Mutations in an antibody Fv designed against 3-phospho-D-glycerate guanylyltransferase

The target was 3-phospho-D-glycerate guanylyltransferase from a Rhizobiaceae bacterium.

Target sequence: MHILIPVKQLDRGKSRLAGVLDSKARKALCRFLLDRTLRLVHGLEWRLVTADEQLLEEFGERAIADHRGDLNGALEDTIEALGEPYMILPTDLPLATKDAVAAMVASGPVAIAPDRRGEGTNALVVQKPELMRLHFGTDSFKLHCVEARSHGTEPVILTDPKLAFDLDLPQDYRAWMAVPEAEAWRRELKRLRDQDAAQTL

Starting Fv, with each chain numbered sequentially: VH: EVQLAESGGGLVQPGGSLRLSCAASGFTLSKANMHWVRQVTGNGLEWVSTIYRSGKAYYSDSVKGRFTVSRENAKNALFLQINGLRAGDTAVYYCARNEDIGRVTLDLWGRGTLVTVSS VL: DIQMTQSPSSLSASLGDRVTITCRASQTIVKYLNWYQQKPGKAPKLLIYGASSLQIGVPSRFSGSGSGTDFTLTISSLQPEDFATYYCQQGIPGRPVTFGQGTRLEIK

Predicted structure:
Amino acid sequence: MHILIPVKQLDRGKSRLAGVLDSKARKALCRFLLDRTLRLVHGLEWRLVTADEQLLEEFGERAIADHRGDLNGALEDTIEALGEPYMILPTDLPLATKDAVAAMVASGPVAIAPDRRGEGTNALVVQKPELMRLHFGTDSFKLHCVEARSHGTEPVILTDPKLAFDLDLPQDYRAWMAVPEAEAWRRELKRLRDQDAAQTL
Amino acid sequence: EVQLAESGGGLVQPGGSLRLSCAASGFTLSKANMHWVRQVTGNGLEWVSTIYRSGKAYYSDSVKGRFTVSRENAKNALFLQINGLRAGDTAVYYCARNEDIGRVTLDLWGRGTLVTVSS
Amino acid sequence: DIQMTQSPSSLSASLGDRVTITCRASQTIVKYLNWYQQKPGKAPKLLIYGASSLQIGVPSRFSGSGSGTDFTLTISSLQPEDFATYYCQQGIPGRPVTFGQGTRLEIK
């Protein structure tokens, strides 16, 4: 089982949070979420898939370049070369736990964790690469279900609230900031803002 | 003792067929992405075909429809069926290994097998 | 397809010389560039991968540099065994593999 972690360029991530976080804070949040996700998969086989040149340098062989600028295409190229069971685990699941990830990794032959609206795909496990073609984007939950069924497989749907919560819009951020699980980020954000205040004085 | 060894080349008439083999030793062939590359004498290298670990196969436009790459995991061997041979297919055929899933690096090559197409 | 253009196509040099061979890609390949050495009658041998990483067993007089579209192979002090043809190759996953046309290095 290989865990593929798609990561946007850190300075371009979470653009829809511009109304609640400045660009420095958004970059820090993207890095925080990446580091959190890596802790969830610690001890497992994982690779980043990214166009961010600094991450490619930092993570070496653990990072694979997205040269296409096309998330589905870059992931599928990797899956073809890999030829093994895989999970797609994005970094924007701030409530995800090790236990939730482990339960999903053990699911199959196709397992899908939808978003809260039942529209998108927050995580995907495929035990045989031939059972799926990737459709991340608009209506991806329905499209992934249709794809699995077209190969004679009924997908396992994982409705765990810890996997269903994706951090995308300002209301998601406010909801997350109100729960205990965001305490580490609240401390990091305070540290960052204290750093800026000291530089002004 | 990590090696690749090609065989099955020879002299064939236009329109003929050959089955090239590539035997792997010292590693598991199905754990690598495998490639066929050919070289006309005195000329450069031309990619022919790839078979990924997934089993998905790709071909250069010059051979698509005529060549078929396959592997037999029980034999730890790679094969290239080459049909409808033309004078332009005369070359040394190499098999080559790529173990990295993040890039295509051909770190192990066989000795090559010569295919000669003559009228 | 990504076209790879090597320069020069042939080169004569004396023992001990510093030799440089260049490779240009028709579009950016980041650092997905490999260099191979091929001696007459032999299979190609990987020298450098990832533009600048030296393959195990390759002498330290070989080095590679570059990123994006322009790449260089350097032999710092030419030895008799370095008489060969050199190829660059782009290694971007999910694209057809392409090689440069080769550079023949002859000892003067």

Every structure and outcome described here was predicted by computation, and none rests on a binding measurement.

Variant 1. Heavy-chain Y52R and D100E were introduced together. Tyr52, in CDR-H2, lay against Glu80 and Ala81 of a target helix, while Asp100, in CDR-H3, only grazed target Arg47. The pair was predicted to be strongly deleterious relative to the starting design, which remained the incumbent. No reliable complex emerged. A flexible arginine may have been a poor substitute for a flat ring against the helix, but the two mutations could not be judged separately.

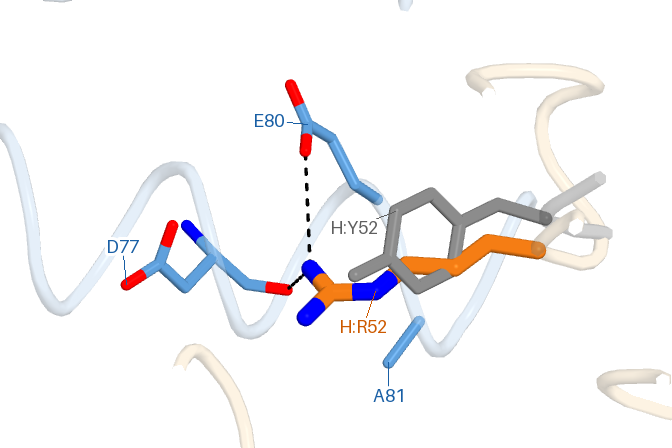
Heavy-chain Y52R near target Asp77, Glu80 and Ala81, with the old side chain in gray, the new one in orange and target residues in blue. Dashes in these pictures mark polar contacts in a single prediction; only those that persist from model to model count as bonds in the text.

Variant 2. Heavy-chain I101L altered a CDR-H3 residue that nestled against target Arg47, Ala81 and Leu82. Prediction marked it as strongly deleterious, and Ile101 stayed. The Fv could no longer be placed on the target with confidence. Leucine is as large and about as hydrophobic as isoleucine but branches one carbon farther out, so this spot probably depended on shape.

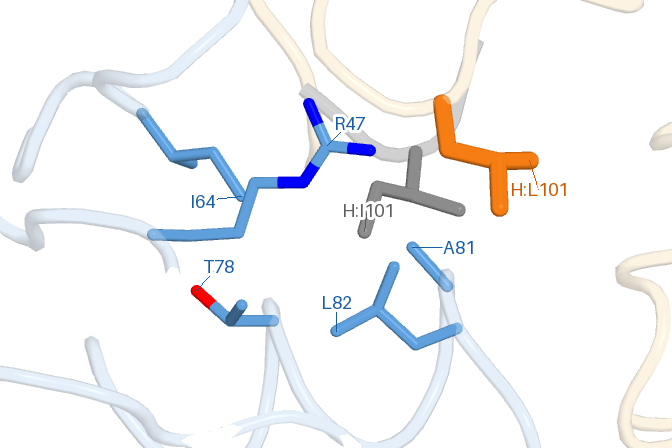
Heavy-chain I101L with target Arg47, Ile64, Thr78, Ala81 and Leu82.

Variant 3. Heavy-chain Y58F removed the hydroxyl from a CDR-H2 tyrosine that both rested on target Glu80 and hydrogen-bonded to it. The predicted effect was strongly deleterious, and the incumbent stood. Again the binding mode was uncertain. One possibility is that a wholly nonpolar ring was unwelcome beside the carboxylate, which need not mean that the hydrogen bond itself was essential.

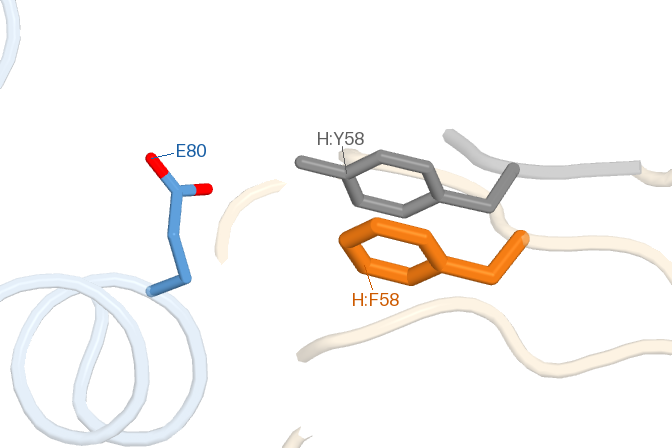
Heavy-chain Y58F beside target Glu80.

Variant 4. Heavy-chain N33I replaced a CDR-H1 asparagine that touched target Ala81 and hydrogen-bonded to its backbone. This was predicted to be neutral and was not kept. Ile33 preserved the packing without the hydrogen bond. Heavy-chain Tyr58 let go of target Glu80, while light-chain Ser67 found a hydrogen bond to target Glu57. Gains and losses may have balanced, with a compact hydrophobic group suiting the alanine well enough.

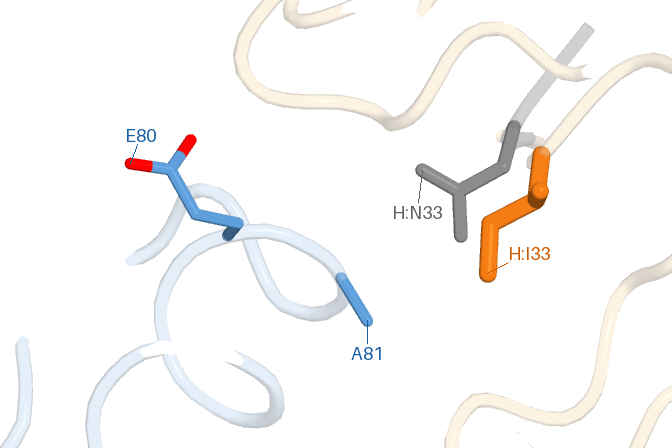
Heavy-chain N33I near target Glu80 and Ala81.

Variant 5. Heavy-chain Y52W enlarged the aromatic residue lying on target Glu80 and Ala81. The mutation was predicted to be beneficial, and this variant became the incumbent. Trp52 touched the same two residues and gained no new partner. Its broader indole presumably covered the alanine and the aliphatic part of the glutamate more completely.

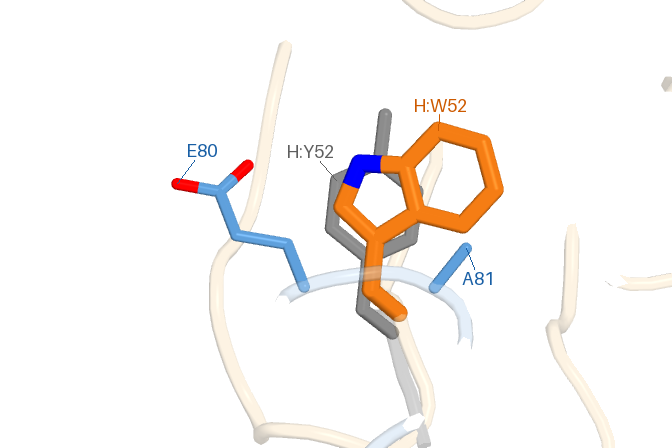
Heavy-chain Y52W against target Glu80 and Ala81.

Variant 6. Light-chain K31R exchanged one base for another in CDR-L1, where Lys31 formed a salt bridge with Glu57 on a second target helix. Against the Trp52 incumbent the prediction was neutral, so lysine was retained. Arg31 kept the salt bridge and added some packing on Glu57. The positive charge was probably what counted, and either residue supplied it.

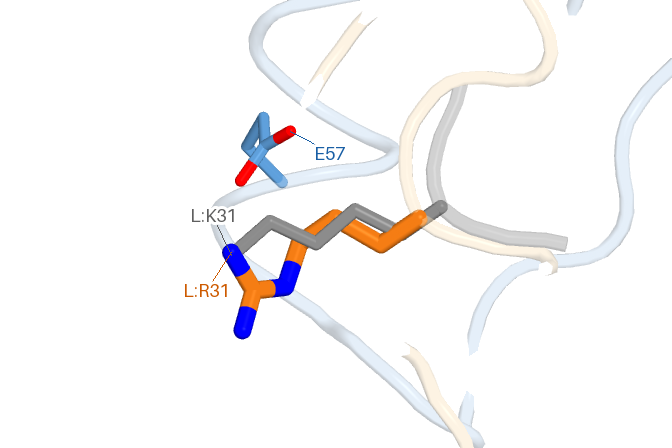
Light-chain K31R facing target Glu57.

Variant 7. Heavy-chain S54G deleted a small CDR-H2 side chain. Ser54 had packed against target Glu80 and held its backbone through two hydrogen bonds, one from the main chain and one from the hydroxyl. Glycine was predicted to be strongly deleterious and was discarded. Only the main-chain bond survived at this position. Heavy-chain Tyr58 shifted from target Glu80 to Asp77, and the backbone of heavy-chain Lys56 picked up a hydrogen bond to Glu80. These new bonds apparently did not compensate for the missing hydroxyl and what may have been a looser loop.

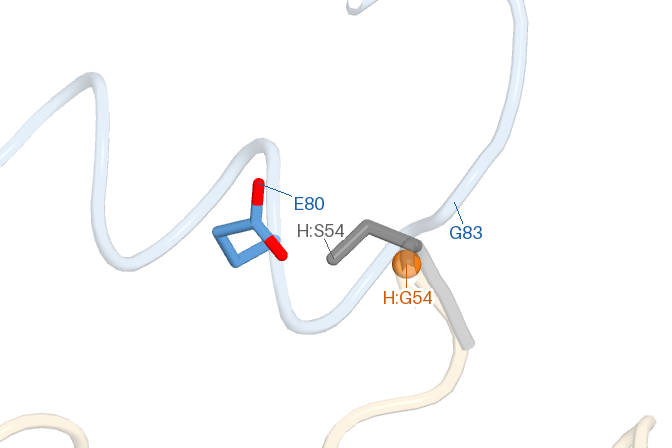
Heavy-chain S54G near target Glu80 and Gly83.

Variant 8. Heavy-chain N33M was combined with light-chain G94H. Asn33 had its packing and hydrogen bond at target Ala81, whereas Gly94, in CDR-L3, merely brushed target His67, Arg68 and Asp77. Together they were predicted to be deleterious, and neither was carried forward. His94 settled on Asp77 and hydrogen-bonded to its backbone, but Met33 hardly reached Ala81, and light-chain Pro93 lost its backbone hydrogen bond to target His67. Weakened packing on Ala81, which isoleucine had preserved, was a plausible cause, although neither mutation was tested alone.

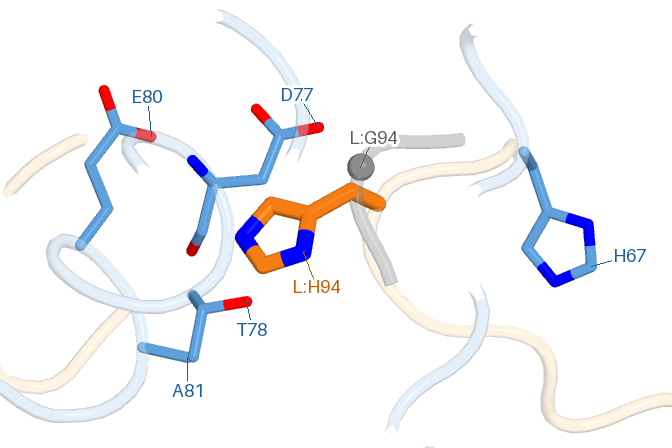
Light-chain G94H with target His67, Asp77, Thr78, Glu80 and Ala81.

Variant 9. Heavy-chain R53Y replaced a CDR-H2 arginine that packed on target Leu82, hydrogen-bonded to its backbone and formed a salt bridge with Glu84 in the following loop. A strongly deleterious effect was predicted, leaving the incumbent in place. The variant had no dependable pose. Arginine's long stem and charged tip seemed well matched to a leucine, a backbone carbonyl and a carboxylate, a combination that neutral tyrosine could not fully serve.

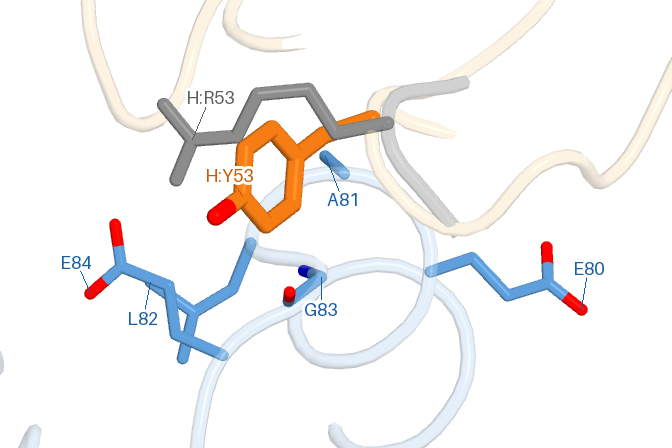
Heavy-chain R53Y, with the variant superimposed on the earlier design's pose, near target Glu80, Ala81, Leu82, Gly83 and Glu84.

Variant 10. Light-chain Y32W and G94N were made together. Tyr32, in CDR-L1, lay on Ala65 of a target strand and hydrogen-bonded to its backbone, while Gly94 made only glancing contacts. The combination was predicted to be deleterious and was dropped. Trp32 kept the packing but not the hydrogen bond, and Asn94 touched target Arg68 and Asp77, hydrogen-bonding to the latter. Elsewhere, heavy-chain Ile101 came away from target Arg47, and light-chain Pro93 lost its bond to target His67. The added bulk may have displaced neighboring loops, but it was unclear which mutation was responsible.

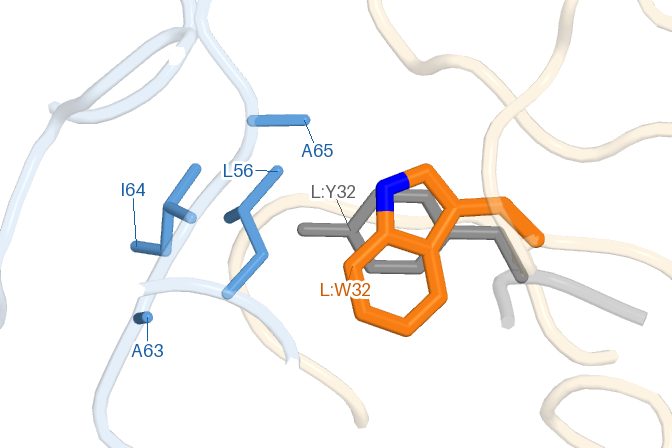
Light-chain Y32W with target Leu56, Ala63, Ile64 and Ala65.

Variant 11. Heavy-chain R53L and S54Q changed the adjacent residues that engaged target Leu82 and Glu84, and target Glu80, respectively. This pair was predicted to be strongly deleterious, so the incumbent held. No convincing complex was obtained. Leucine could offer neither a salt bridge nor a side-chain hydrogen bond, and glutamine was probably too long to reproduce the serine's close approach. Either might have sufficed, given the earlier single mutations at these positions.

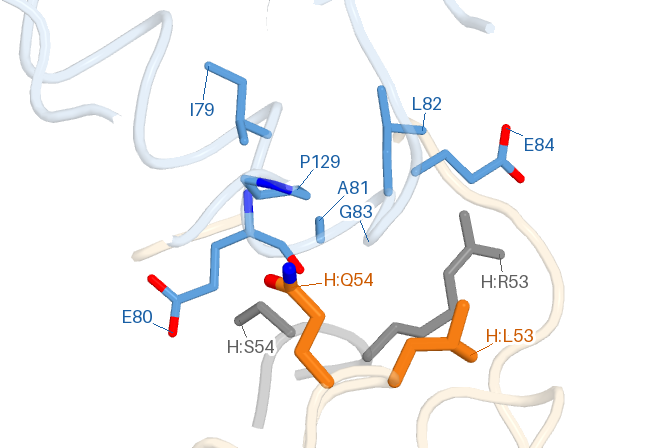
Heavy-chain R53L and S54Q near target Glu80, Ala81, Leu82, Gly83 and Glu84.

Variant 12. Light-chain Y49W enlarged a framework tyrosine that only skimmed Glu61 in a target loop. It came out neutral in the prediction and was not adopted. Trp49 did pack against Glu61, but covering a charged loop residue with a larger ring apparently earned little.

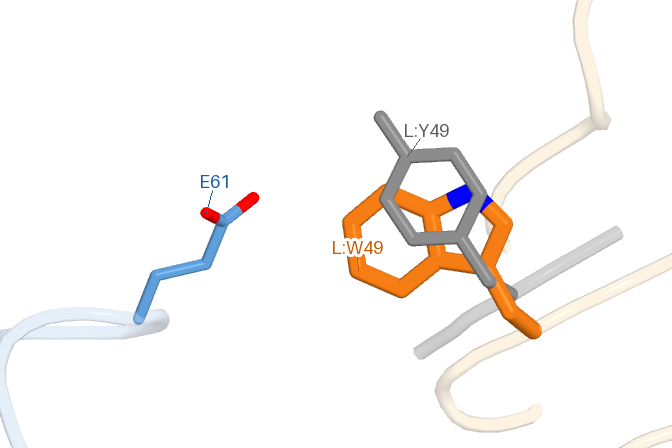
Light-chain Y49W beside target Glu61.

Variant 13. Heavy-chain Y58D put a short acid in place of the tyrosine that packed on and hydrogen-bonded to target Glu80. The mutation was predicted to be neutral, and Tyr58 remained. Asp58 made no lasting contact with the target, but heavy-chain Ser54 gained a hydrogen bond to Glu80 and heavy-chain Arg53 gained packing on target Ala81. The tyrosine's contacts therefore seemed replaceable. The contacts did not readily explain why phenylalanine had fared so much worse, though it was tested before Trp52 was present.

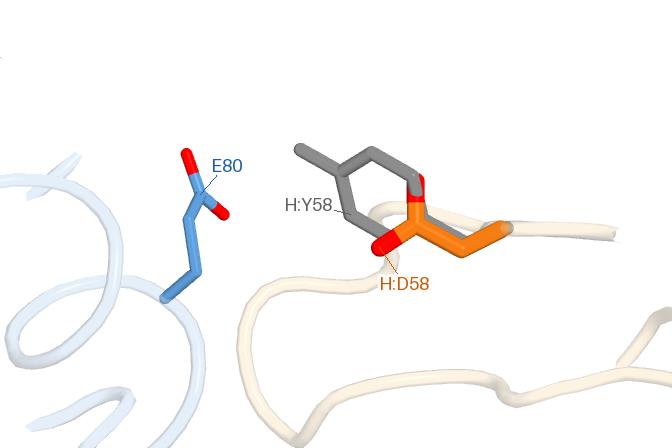
Heavy-chain Y58D near target Glu80.

Variant 14. Light-chain P93G replaced a CDR-L3 proline whose backbone hydrogen-bonded to target His67. Glycine was predicted to be beneficial, giving a new incumbent that also carried heavy-chain Trp52. Gly93 itself made only faint contact with target His67 and Asp77, and the interface rearranged around it. Light-chain Ile92 gained packing on target Ala65, and heavy-chain Arg103 hydrogen-bonded to the backbone of target Gly60. In exchange, light-chain Tyr32 lost its hydrogen bond to Ala65, while light-chain Arg95 left His67 and approached the like charge of target Arg68. Releasing the proline's constraint may have let the Fv seat better overall, since the contacts alone showed no obvious net gain.

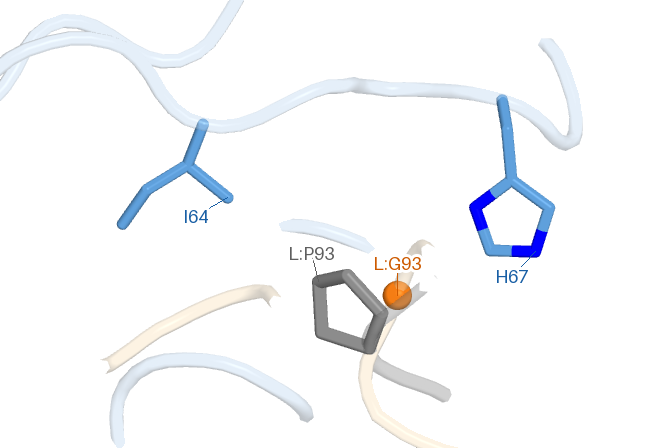
Light-chain P93G near target Ile64 and His67.

Variant 15. Heavy-chain E99R, in CDR-H3, was paired with light-chain G94R. Neither old residue had a persistent target contact in the incumbent. The pair was predicted to be beneficial, and both mutations were kept. Arg99 formed a salt bridge with target Glu61, while Arg94 lay along target Asp77 and hydrogen-bonded to its backbone. Added positive charge likely suited this acidic surface, but the credit could not be divided. Histidine and asparagine at position 94 had also reached Asp77 in variants that fared worse, albeit with Pro93 and different accompanying mutations.

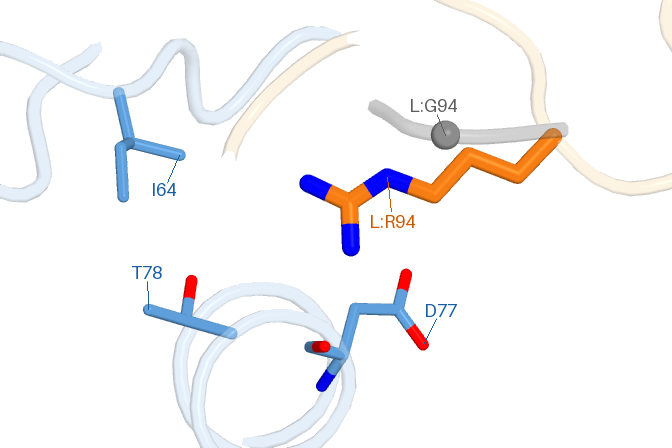
Light-chain G94R with target Ile64, Asp77 and Thr78.

Variant 15 was the best design overall, carrying heavy-chain Y52W and E99R and light-chain P93G and G94R. It was predicted to be far better than the starting design, and its interface was modelled with confidence.

Final Fv: VH: EVQLAESGGGLVQPGGSLRLSCAASGFTLSKANMHWVRQVTGNGLEWVSTIWRSGKAYYSDSVKGRFTVSRENAKNALFLQINGLRAGDTAVYYCARNRDIGRVTLDLWGRGTLVTVSS VL: DIQMTQSPSSLSASLGDRVTITCRASQTIVKYLNWYQQKPGKAPKLLIYGASSLQIGVPSRFSGSGSGTDFTLTISSLQPEDFATYYCQQGIGRRPVTFGQGTRLEIK

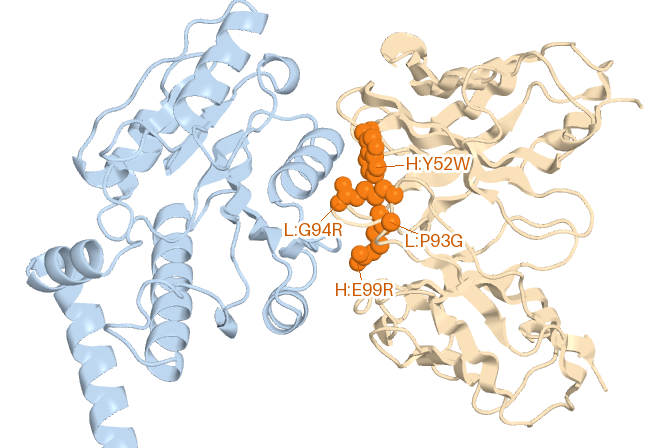
The whole final complex, with the target in pale blue, the Fv in pale orange and side chains that differ from the start as orange spheres.

Taken together, the predictions favored a close grip on target Glu80 through Glu84. On the heavy chain, that meant a broad aromatic at position 52 over Glu80 and Ala81, arginine at 53 for Leu82 and Glu84, a small hydroxyl at 54 for the Glu80 backbone, and isoleucine at 101 against Arg47, Ala81 and Leu82. Heavy-chain position 33 accepted asparagine or isoleucine, both of which kept contact with Ala81, and position 58 accepted tyrosine or aspartate.

Around that core, the predictions favored positive side chains facing the target's acids: light-chain lysine or arginine at 31 for Glu57, heavy-chain Arg99 for Glu61, and light-chain Arg94 and Arg95 for Asp77, with which Arg95 formed a salt bridge in the final design. They also preferred glycine to proline at light-chain 93, with light-chain Tyr32 and Ile92 covering target Ala65. Enlarging the ring at light-chain 49 brought no advantage. The changes to avoid were removing the charge of heavy-chain Arg53 or the hydroxyl of heavy-chain Ser54, and the seemingly conservative heavy-chain mutations I101L and Y58F.